Researcher: The target is coenzyme PQQ synthesis protein D from Hydrogenobacter thermophilus.

Target sequence: MIEYEKIPILKKGVVLRETANRKLLLIPEGYIELDDVSWDILRRCDGTKKLGEIIEELKSVYTGDPKIIEEDTLQLLMELKKECLLDFFSS

Starting binder: NKKTIKLSKGNFEKWSFEEFLELARSLKKDMKEEKDEEKKIKLAENAIILLIGYLKYRKEQGEEEEDEEAFKELMKLLKELLKIREELKKKQ

Predicted structure:
């Protein structure tokens, strides 16, 4: 369904925001509080990188199981797409 | 990692007035510095929604009297952001 050649990007009404104590995804209905990994994933969804490139970057940064890193990334992005907060574009 | 994204409206209970004021001030600064008109409007709208939601939550909890100065500061910021949003929409 989602192909690694597609480029994920947050919709214009969806904004990452960091304060001293919190990492947030600002959305039309309010906000979602993000953990460090979700923040790092979404920081890379700026419209300049293919999904495959984002996943490879995350695998190089985190020491966990590469399949879990990939699955968590896909789960997060698919949930955001389902909620109309993120889109995928063909490169 | 067992993260399930909670796509609920914000949990303002854990925000102190000081923490939220810091966020609101930084959002105003970012919005004023933003050069992309469409993004600038969206930043203003997001900040307004957050401010209204937070102020409404604190008023419903009866906490506006306990930090009256912070409440007034947030109301001032809300008024400023509403004015800026209206000015930006006139250019569209």
């Amino acid at each position: 369904m989602i192909e690694y050649e597609k480029i994920p990007i947050l919709k214009k009404g969806v904004v990452l925001r960091e304060t001293a104590n919190r990492k947030l995804l600002l959305i039309p209905e309010g906000y979602i509080e993000l953990d460090d990994v979700s923040w790092d994933i979404l920081r890379r969804c700026d419209g300049t990188k293919k999904l495959g490139e984002i996943i490879e970057e995350l695998k190089s940064v985190y020491t966990g199981d590469p399949k879990i890193i990939e699955e968590d990334t896909l789960q997060l992005l698919m949930e955001l797409k389902k909620e109309c907060l993120l889109d995928f574009f063909s490169s | 990692n067992k993260k399930t994204i909670k796509l609920s409206k914000g949990n303002f209970e854990k925000w102190s007035f000081e923490e939220f004021l810091e966020l609101a001030r930084s959002l105003k600064k970012d919005m004023k510095e933003e050069k992309d008109e469409e993004k600038k409007i969206k930043l203003a709208e997001n900040a307004i929604i957050l401010l209204i939601g937070y102020l409404k939550y604190r008023k419903e909890q009866g906490e506006e009297e306990e930090d009256e100065e912070a409440f007034k500061e947030l109301m001032k910021l809300l008024k400023e952001l509403l004015k800026i949003r209206e000015e930006l929409k006139k250019k569209q």

Modeller: The structures and outcomes here all come from prediction, with no binding measured.

Researcher: The first candidate is I49V, in the binder's third helix, where isoleucine only grazes target P28 and E29. Is predicted binding tighter, looser or the same?

Modeller: About the same, so the starting design remains the parent. Valine brushes those residues and target G30. Such a marginal contact probably has little use for the extra carbon.

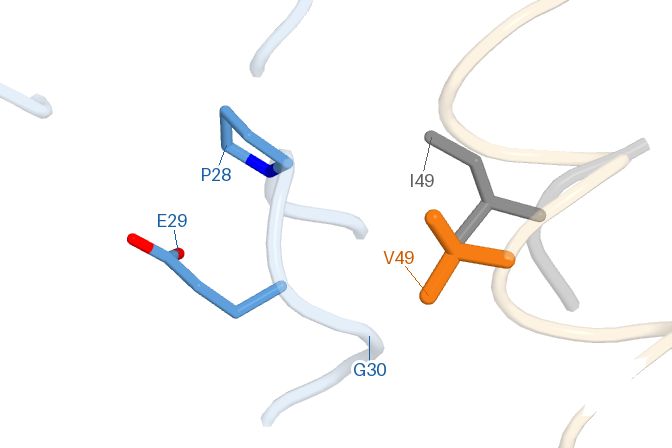
I49V beside target P28, E29 and G30, with the old side chain gray, the new one orange and the target blue. Throughout, dashed lines are the polar contacts of just the one model drawn; the discussion ignores those that don't recur across predictions.

Researcher: What's the binding verdict on L27Y? This leucine in the binder's second helix rests against target L26.

Modeller: Unfavorable: weaker predicted binding, and the parent stays. The complex has no reliable pose. Tyrosine may be too bulky or polar for a spot where two leucines meet.

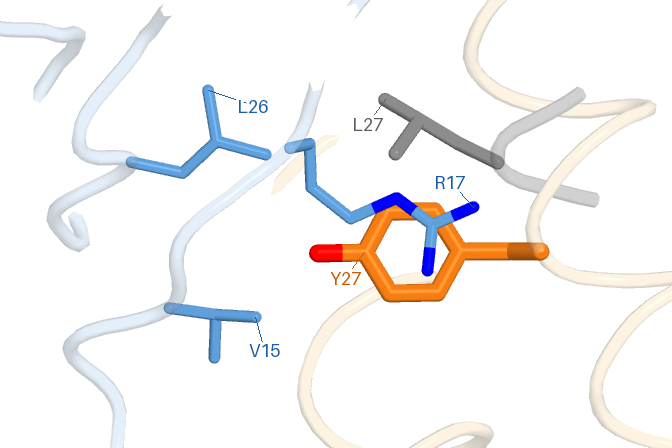
L27Y with target V15, R17 and L26.

Researcher: Binder K9, in the loop after the first helix, lies against target E29, and third-helix L43 against target V15. State whether K9D/L43M is favorable or unfavorable.

Modeller: Unfavorable in the prediction, so neither is kept. The binder's placement becomes uncertain. Aspartate could repel target E29, but methionine's share of the loss cannot be separated out.

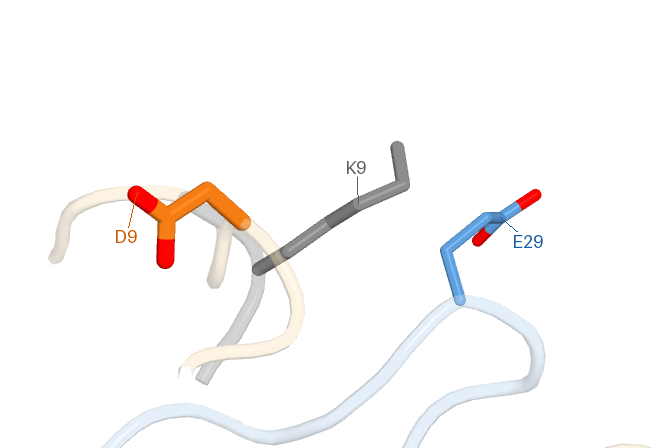
K9D with target E29.

Researcher: Could you say whether L23F/N46A helps? Second-helix L23 packs against target R17, T19 and L24, while third-helix N46 skims target L26, I27 and P28.

Modeller: No, it is predicted to hurt, and the parent stands. No dependable pose emerges. The rigid ring might crowd its neighbors, or the lost amide might matter.

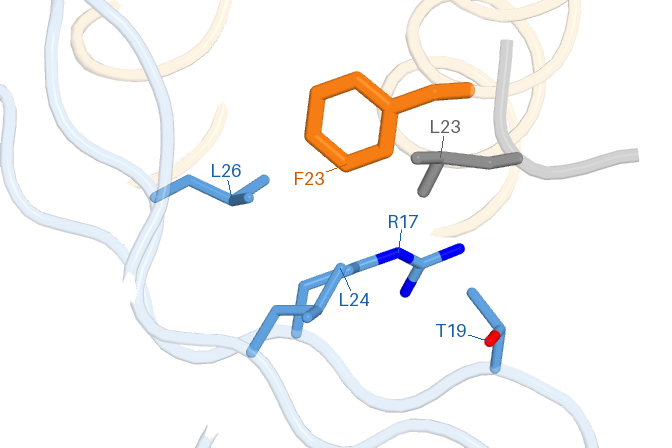
L23F with target R17, T19, L24 and L26.

Researcher: N1R changes the binder's first residue, which has no lasting target contact. Tighter, looser or the same?

Modeller: Much the same in the model, and it is not adopted. Arginine finds no partner either. Binder K42 and L43 lose some packing, at no apparent cost.

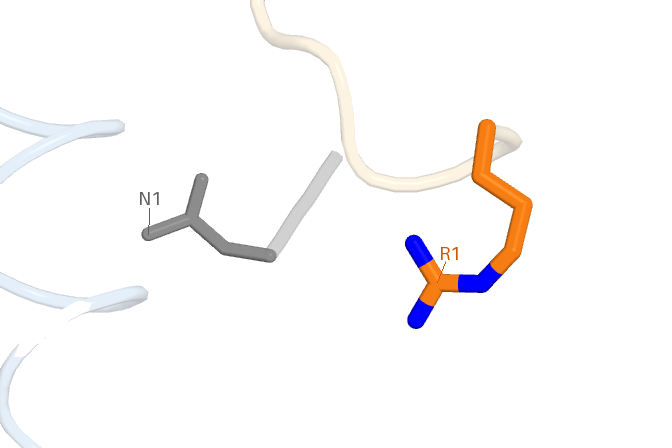
N1R, with the old binder overlaid on the new pose and no target residue near enough to draw.

Researcher: What's the verdict on K9M/G10N? In the binder's loop, K9 leans on target E29 and G10 hardly reaches target Y31.

Modeller: Favorable: far stronger predicted binding, making this the new parent. M9 packs against target I27 and E29. N10 hydrogen-bonds to the backbone of target E29 and Y31, and its own backbone pairs with Y31. Binder S8 gains a backbone bond to target E33, and binder N11 another bond to target Y31. The loop seems to fasten along the target's strand, though neither replacement can take the credit alone.

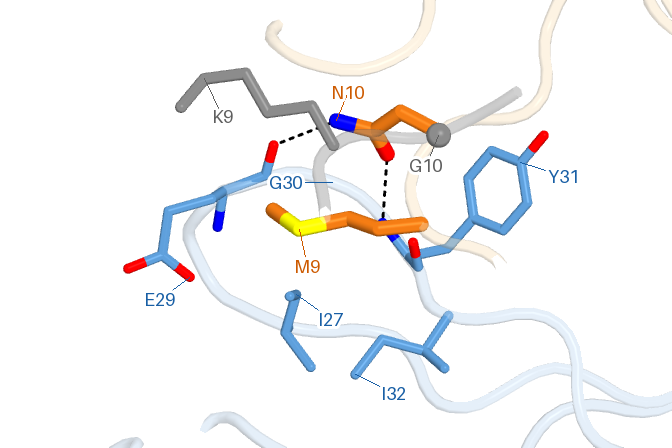
K9M/G10N with target I27, E29, G30, Y31 and I32, the old binder overlaid on the new pose.

Researcher: In this parent, binder N46 hydrogen-bonds to the backbone of target I27 and G30. Is N46R favorable or unfavorable?

Modeller: Neither; it looks neutral in the prediction and is left out. Arginine bonds to the backbone of target G13 and I27 and packs against target L26, while binder E38 loses its salt bridge to target K12. The gains and losses may cancel.

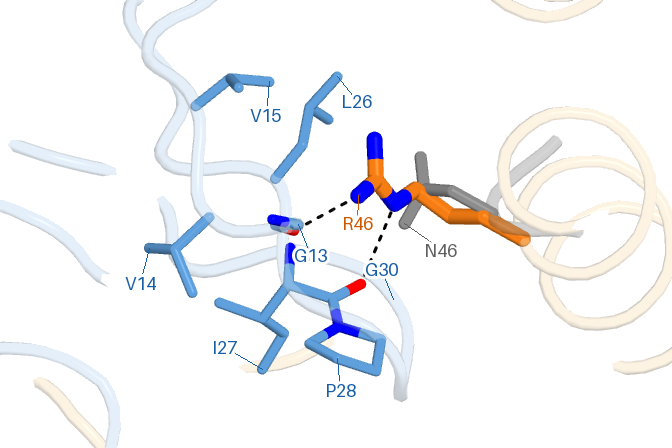
N46R with target G13, V15, L26, I27 and G30 among the residues drawn.

Researcher: Is N11W/E19Y a favorable change? Binder loop residue N11 hydrogen-bonds to target Y31 and E33, and second-helix E19 forms a salt bridge with target R22.

Modeller: No, predicted binding is far weaker, so the parent is unchanged. The model cannot place the binder with confidence. Two polar contacts are exchanged for large rings, and either exchange could be responsible.

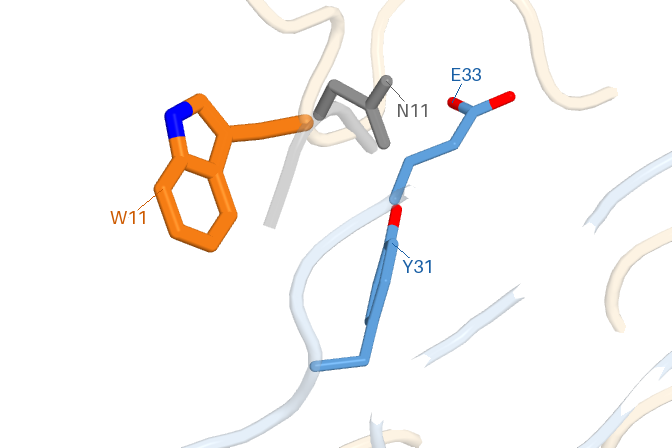
N11W with target Y31 and E33, the variant overlaid on the parent's pose.

Researcher: Binder S8, ending the first helix, pairs its backbone with that of target E33. Give a verdict on S8G: tighter, looser or the same?

Modeller: Looser, as modelled, and serine stays. The pose shifts, leaving glycine only grazing target Y31. Binder N10 loses its backbone pairing with Y31, and binder N11 loses bonds to target Y31 and E33. Binder K14 gains a salt bridge to target E33 but sits near the like-charged target R22. The loss probably reflects this slippage more than any need for serine's side chain.

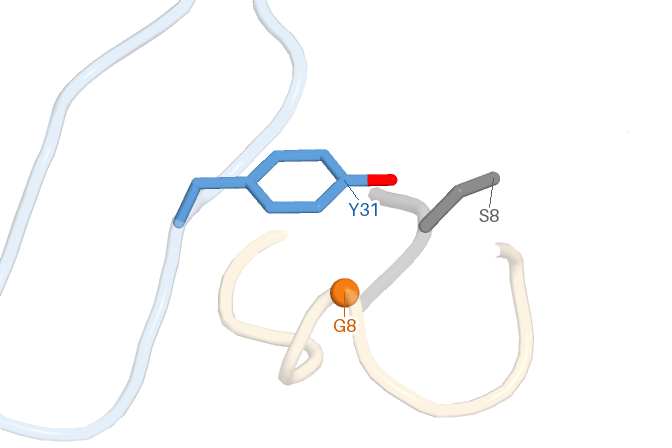
S8G with target Y31, the old binder overlaid on the new pose.

Researcher: What's the binding verdict on F12M? This binder loop phenylalanine packs against target Y31.

Modeller: Unfavorable: weaker computed binding, so F12 is retained. Methionine scarcely meets the tyrosine, and binder N11 loses bonds to target Y31 and E33. A flat ring probably supports the tyrosine better than a flexible chain does.

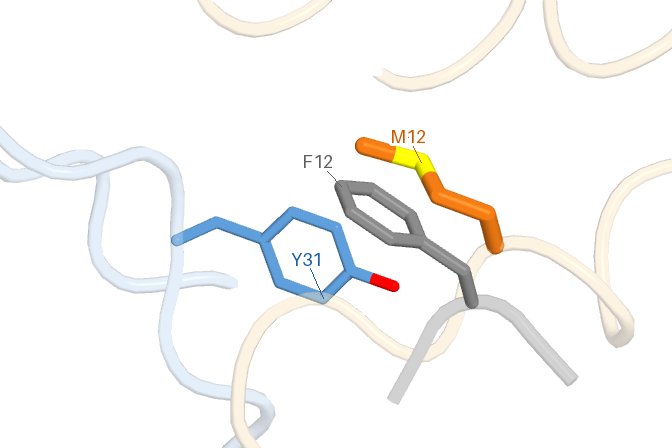
F12M with target Y31.

Researcher: Binder K39, in the third helix, has no consistent contact with the target. State whether K39L is favorable or unfavorable.

Modeller: Favorable by prediction, and it joins the parent. Leucine packs against target K12, and binder K42 settles against target K12 and G13. Binder K14 forms a salt bridge with target E33, although binder N11 loses bonds here too. Leucine plausibly suits the hydrocarbon stem of the target's lysine while removing a positive charge near it.

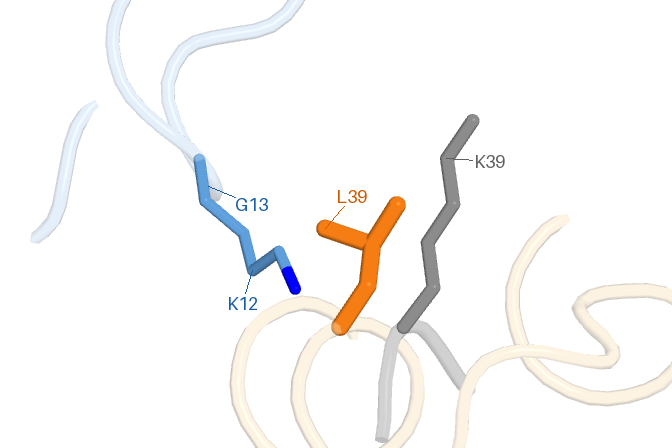
K39L with target K12 and G13.

Researcher: Could you say whether S26E helps? That serine in the binder's second helix makes no regular target contact.

Modeller: It is predicted to be neutral and is not carried forward. Glutamate forms a salt bridge with target R17, but an exposed ion pair may barely repay the cost of shedding water.

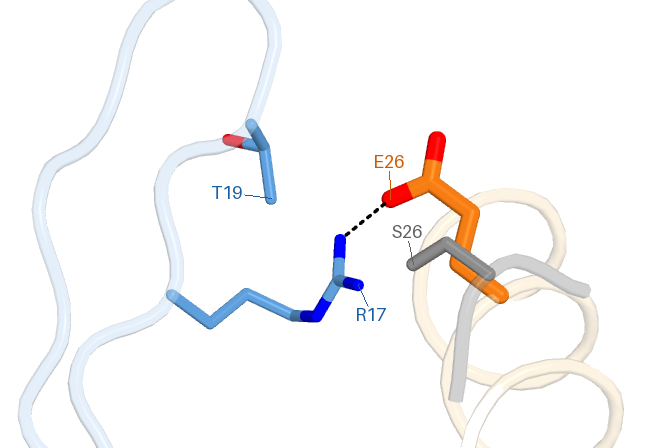
S26E with target R17 and T19.

Researcher: In the binder's first helix, I5 sits against target Q75 and E79, and L7 against target I32. Is I5A/L7M tighter, looser or the same?

Modeller: About the same in the model, so the parent holds. Alanine loses the contacts, while methionine still covers target I32. This edge may be forgiving, or the two replacements may offset each other.

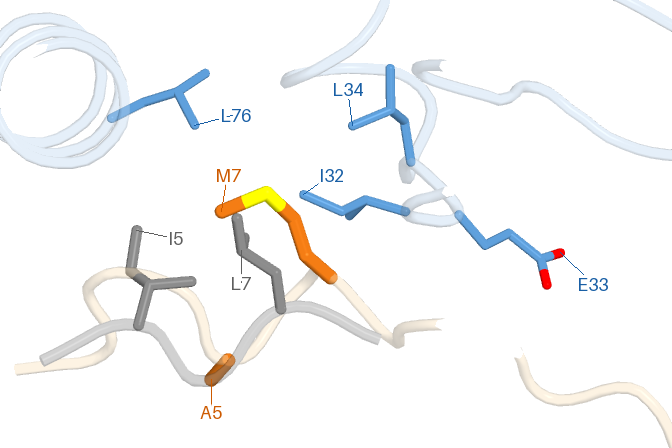
I5A/L7M with target I32, E33, L34 and L76, the old binder overlaid on the new pose.

Researcher: What's the verdict on N10E? Binder N10 hydrogen-bonds to the backbone of target E29 and Y31.

Modeller: Unfavorable: much weaker predicted binding, and asparagine stays. Glutamate only brushes target Y31. Binder S8 and N11 lose backbone bonds, and binder M9 leaves target E29. Glutamate's side chain cannot donate hydrogen bonds as an amide can, which likely loosens the whole loop.

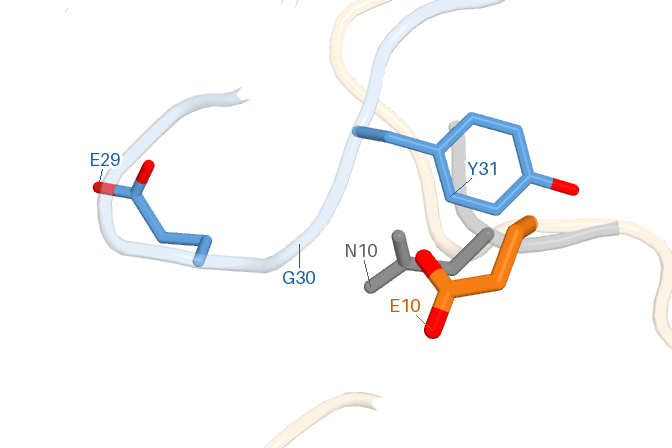
N10E with target E29, G30 and Y31.

Researcher: Third-helix K42 of the binder lies against target K12 and G13. Is K42Q favorable or unfavorable?

Modeller: Unfavorable in the computation, so it is dropped. Glutamine hardly reaches either residue, and binder E38 stops packing against target K12, although binder N11 regains its bonds. Lysine's longer hydrocarbon stem may be what covers this target loop.

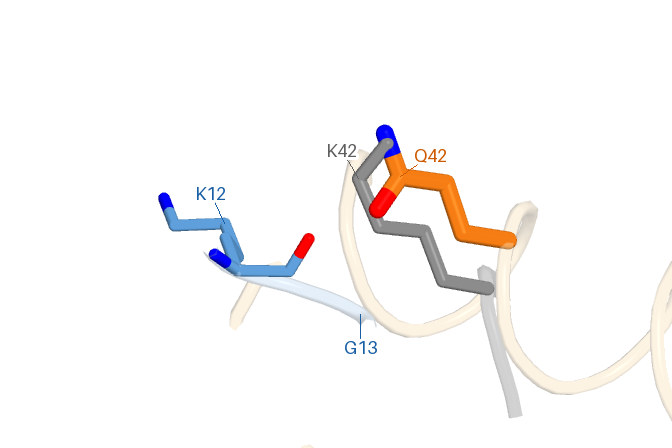
K42Q with target K12 and G13.

Researcher: Is N10Y a favorable change? It replaces the same binder asparagine that bonds to the backbone of target E29 and Y31.

Modeller: No, binding is expected to be far weaker, and the parent stays. No trustworthy pose is found. Together with the glutamate result, this suggests the site needs a short amide that fits close to the target's backbone.

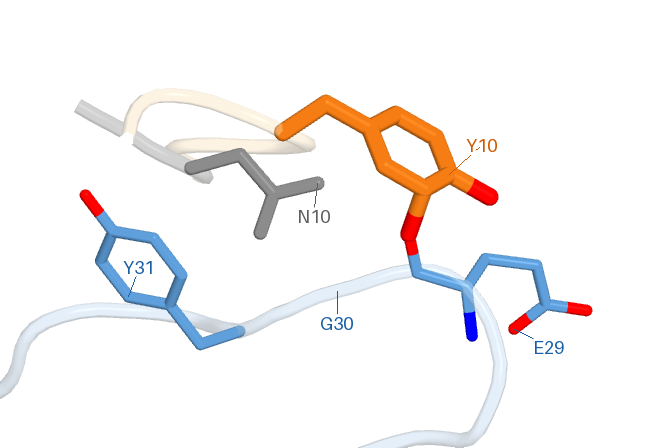
N10Y with target E29, G30 and Y31.

Researcher: Binder E19 both packs against target R22 and forms a salt bridge with it. Is E19W tighter, looser or the same?

Modeller: Far looser by prediction, so glutamate remains. The binding arrangement is unresolved. As in the candidate containing E19Y, a bulky ring replaces the negative charge, so lost charge pairing or crowding could explain it.

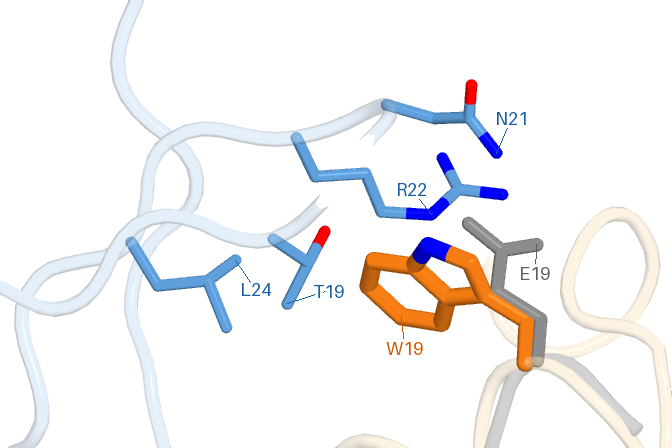
E19W with target T19, N21, R22 and L24, the variant overlaid on the parent's pose.

Researcher: What's the binding verdict on M9I/L27A? Binder M9 rests on target E29, and binder L27 now only skims target L26.

Modeller: Unfavorable: far weaker modelled binding, and both are discarded. Isoleucine just grazes target Y31 and I32, and alanine has no steady contact. Branching near the backbone may distort the loop, or alanine may leave a gap; the pair does not tell us which.

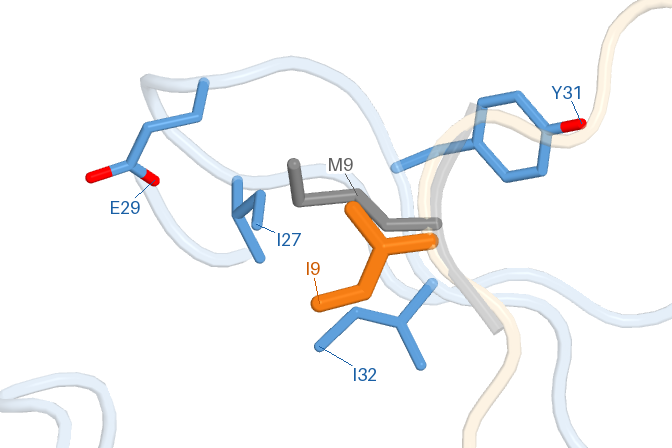
M9I with target I27, E29, Y31 and I32.

Researcher: Now S8G on the parent carrying L39, where binder S8 still pairs with the backbone of target E33. State whether it is favorable or unfavorable.

Modeller: Favorable in this prediction, and it is kept. Glycine preserves the backbone bond, and binder T4 gains a hydrogen bond to target E79. The earlier parent, where S8G hurt, differed only in having K39. Perhaps L39 steadies the pose enough to accommodate a flexible glycine, but the contacts do not establish why the result reverses.

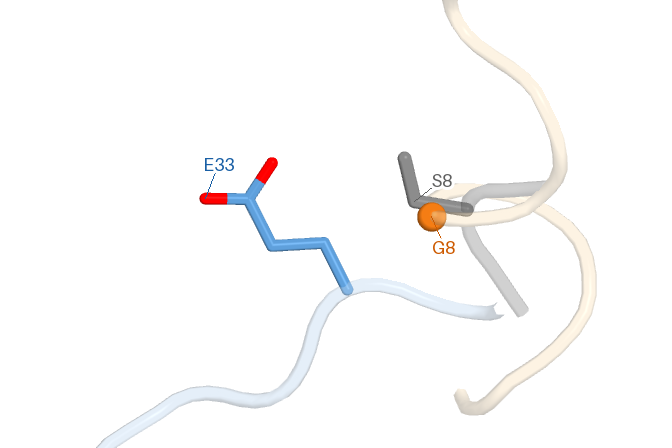
S8G with target E33.

Researcher: Which design is best overall, and what does this target want?

Modeller: That last candidate, carrying S8G/K9M/G10N/K39L, has a confident modelled interface and is predicted to bind far better than the start.

Final binder: NKKTIKLGMNNFEKWSFEEFLELARSLKKDMKEEKDEELKIKLAENAIILLIGYLKYRKEQGEEEEDEEAFKELMKLLKELLKIREELKKKQ

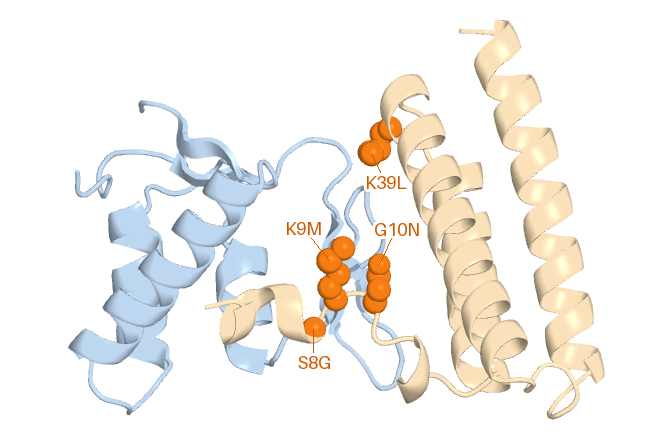
The final complex, with the target pale blue, the binder pale orange and side chains that differ from the start as orange spheres.

Modeller: Above all, the predictions favor a binder loop hydrogen-bonded to the target's backbone from E29 to E33. That means asparagine at binder position 10, with methionine at 9 against target I27, E29 and I32, and a backbone at 8 that stays paired with target E33. Glycine there helps only in the design with L39. Target Y31 appears to prefer a ring at binder position 12, and is also covered by binder W15 and L50, which go untested.

On the flanks, the predictions favor glutamate at binder position 19 for target R22. Near target K12 and G13, they favor lysine's long chain at binder position 42 and leucine over lysine at 39, although that leucine's direct contact does not persist in the final model.

They argue against glutamate or tyrosine at binder position 10, bulky rings at 19 and 27, methionine at 12 and glutamine at 42. Extra contacts alone, as at binder positions 26 and 46, bring no predicted gain.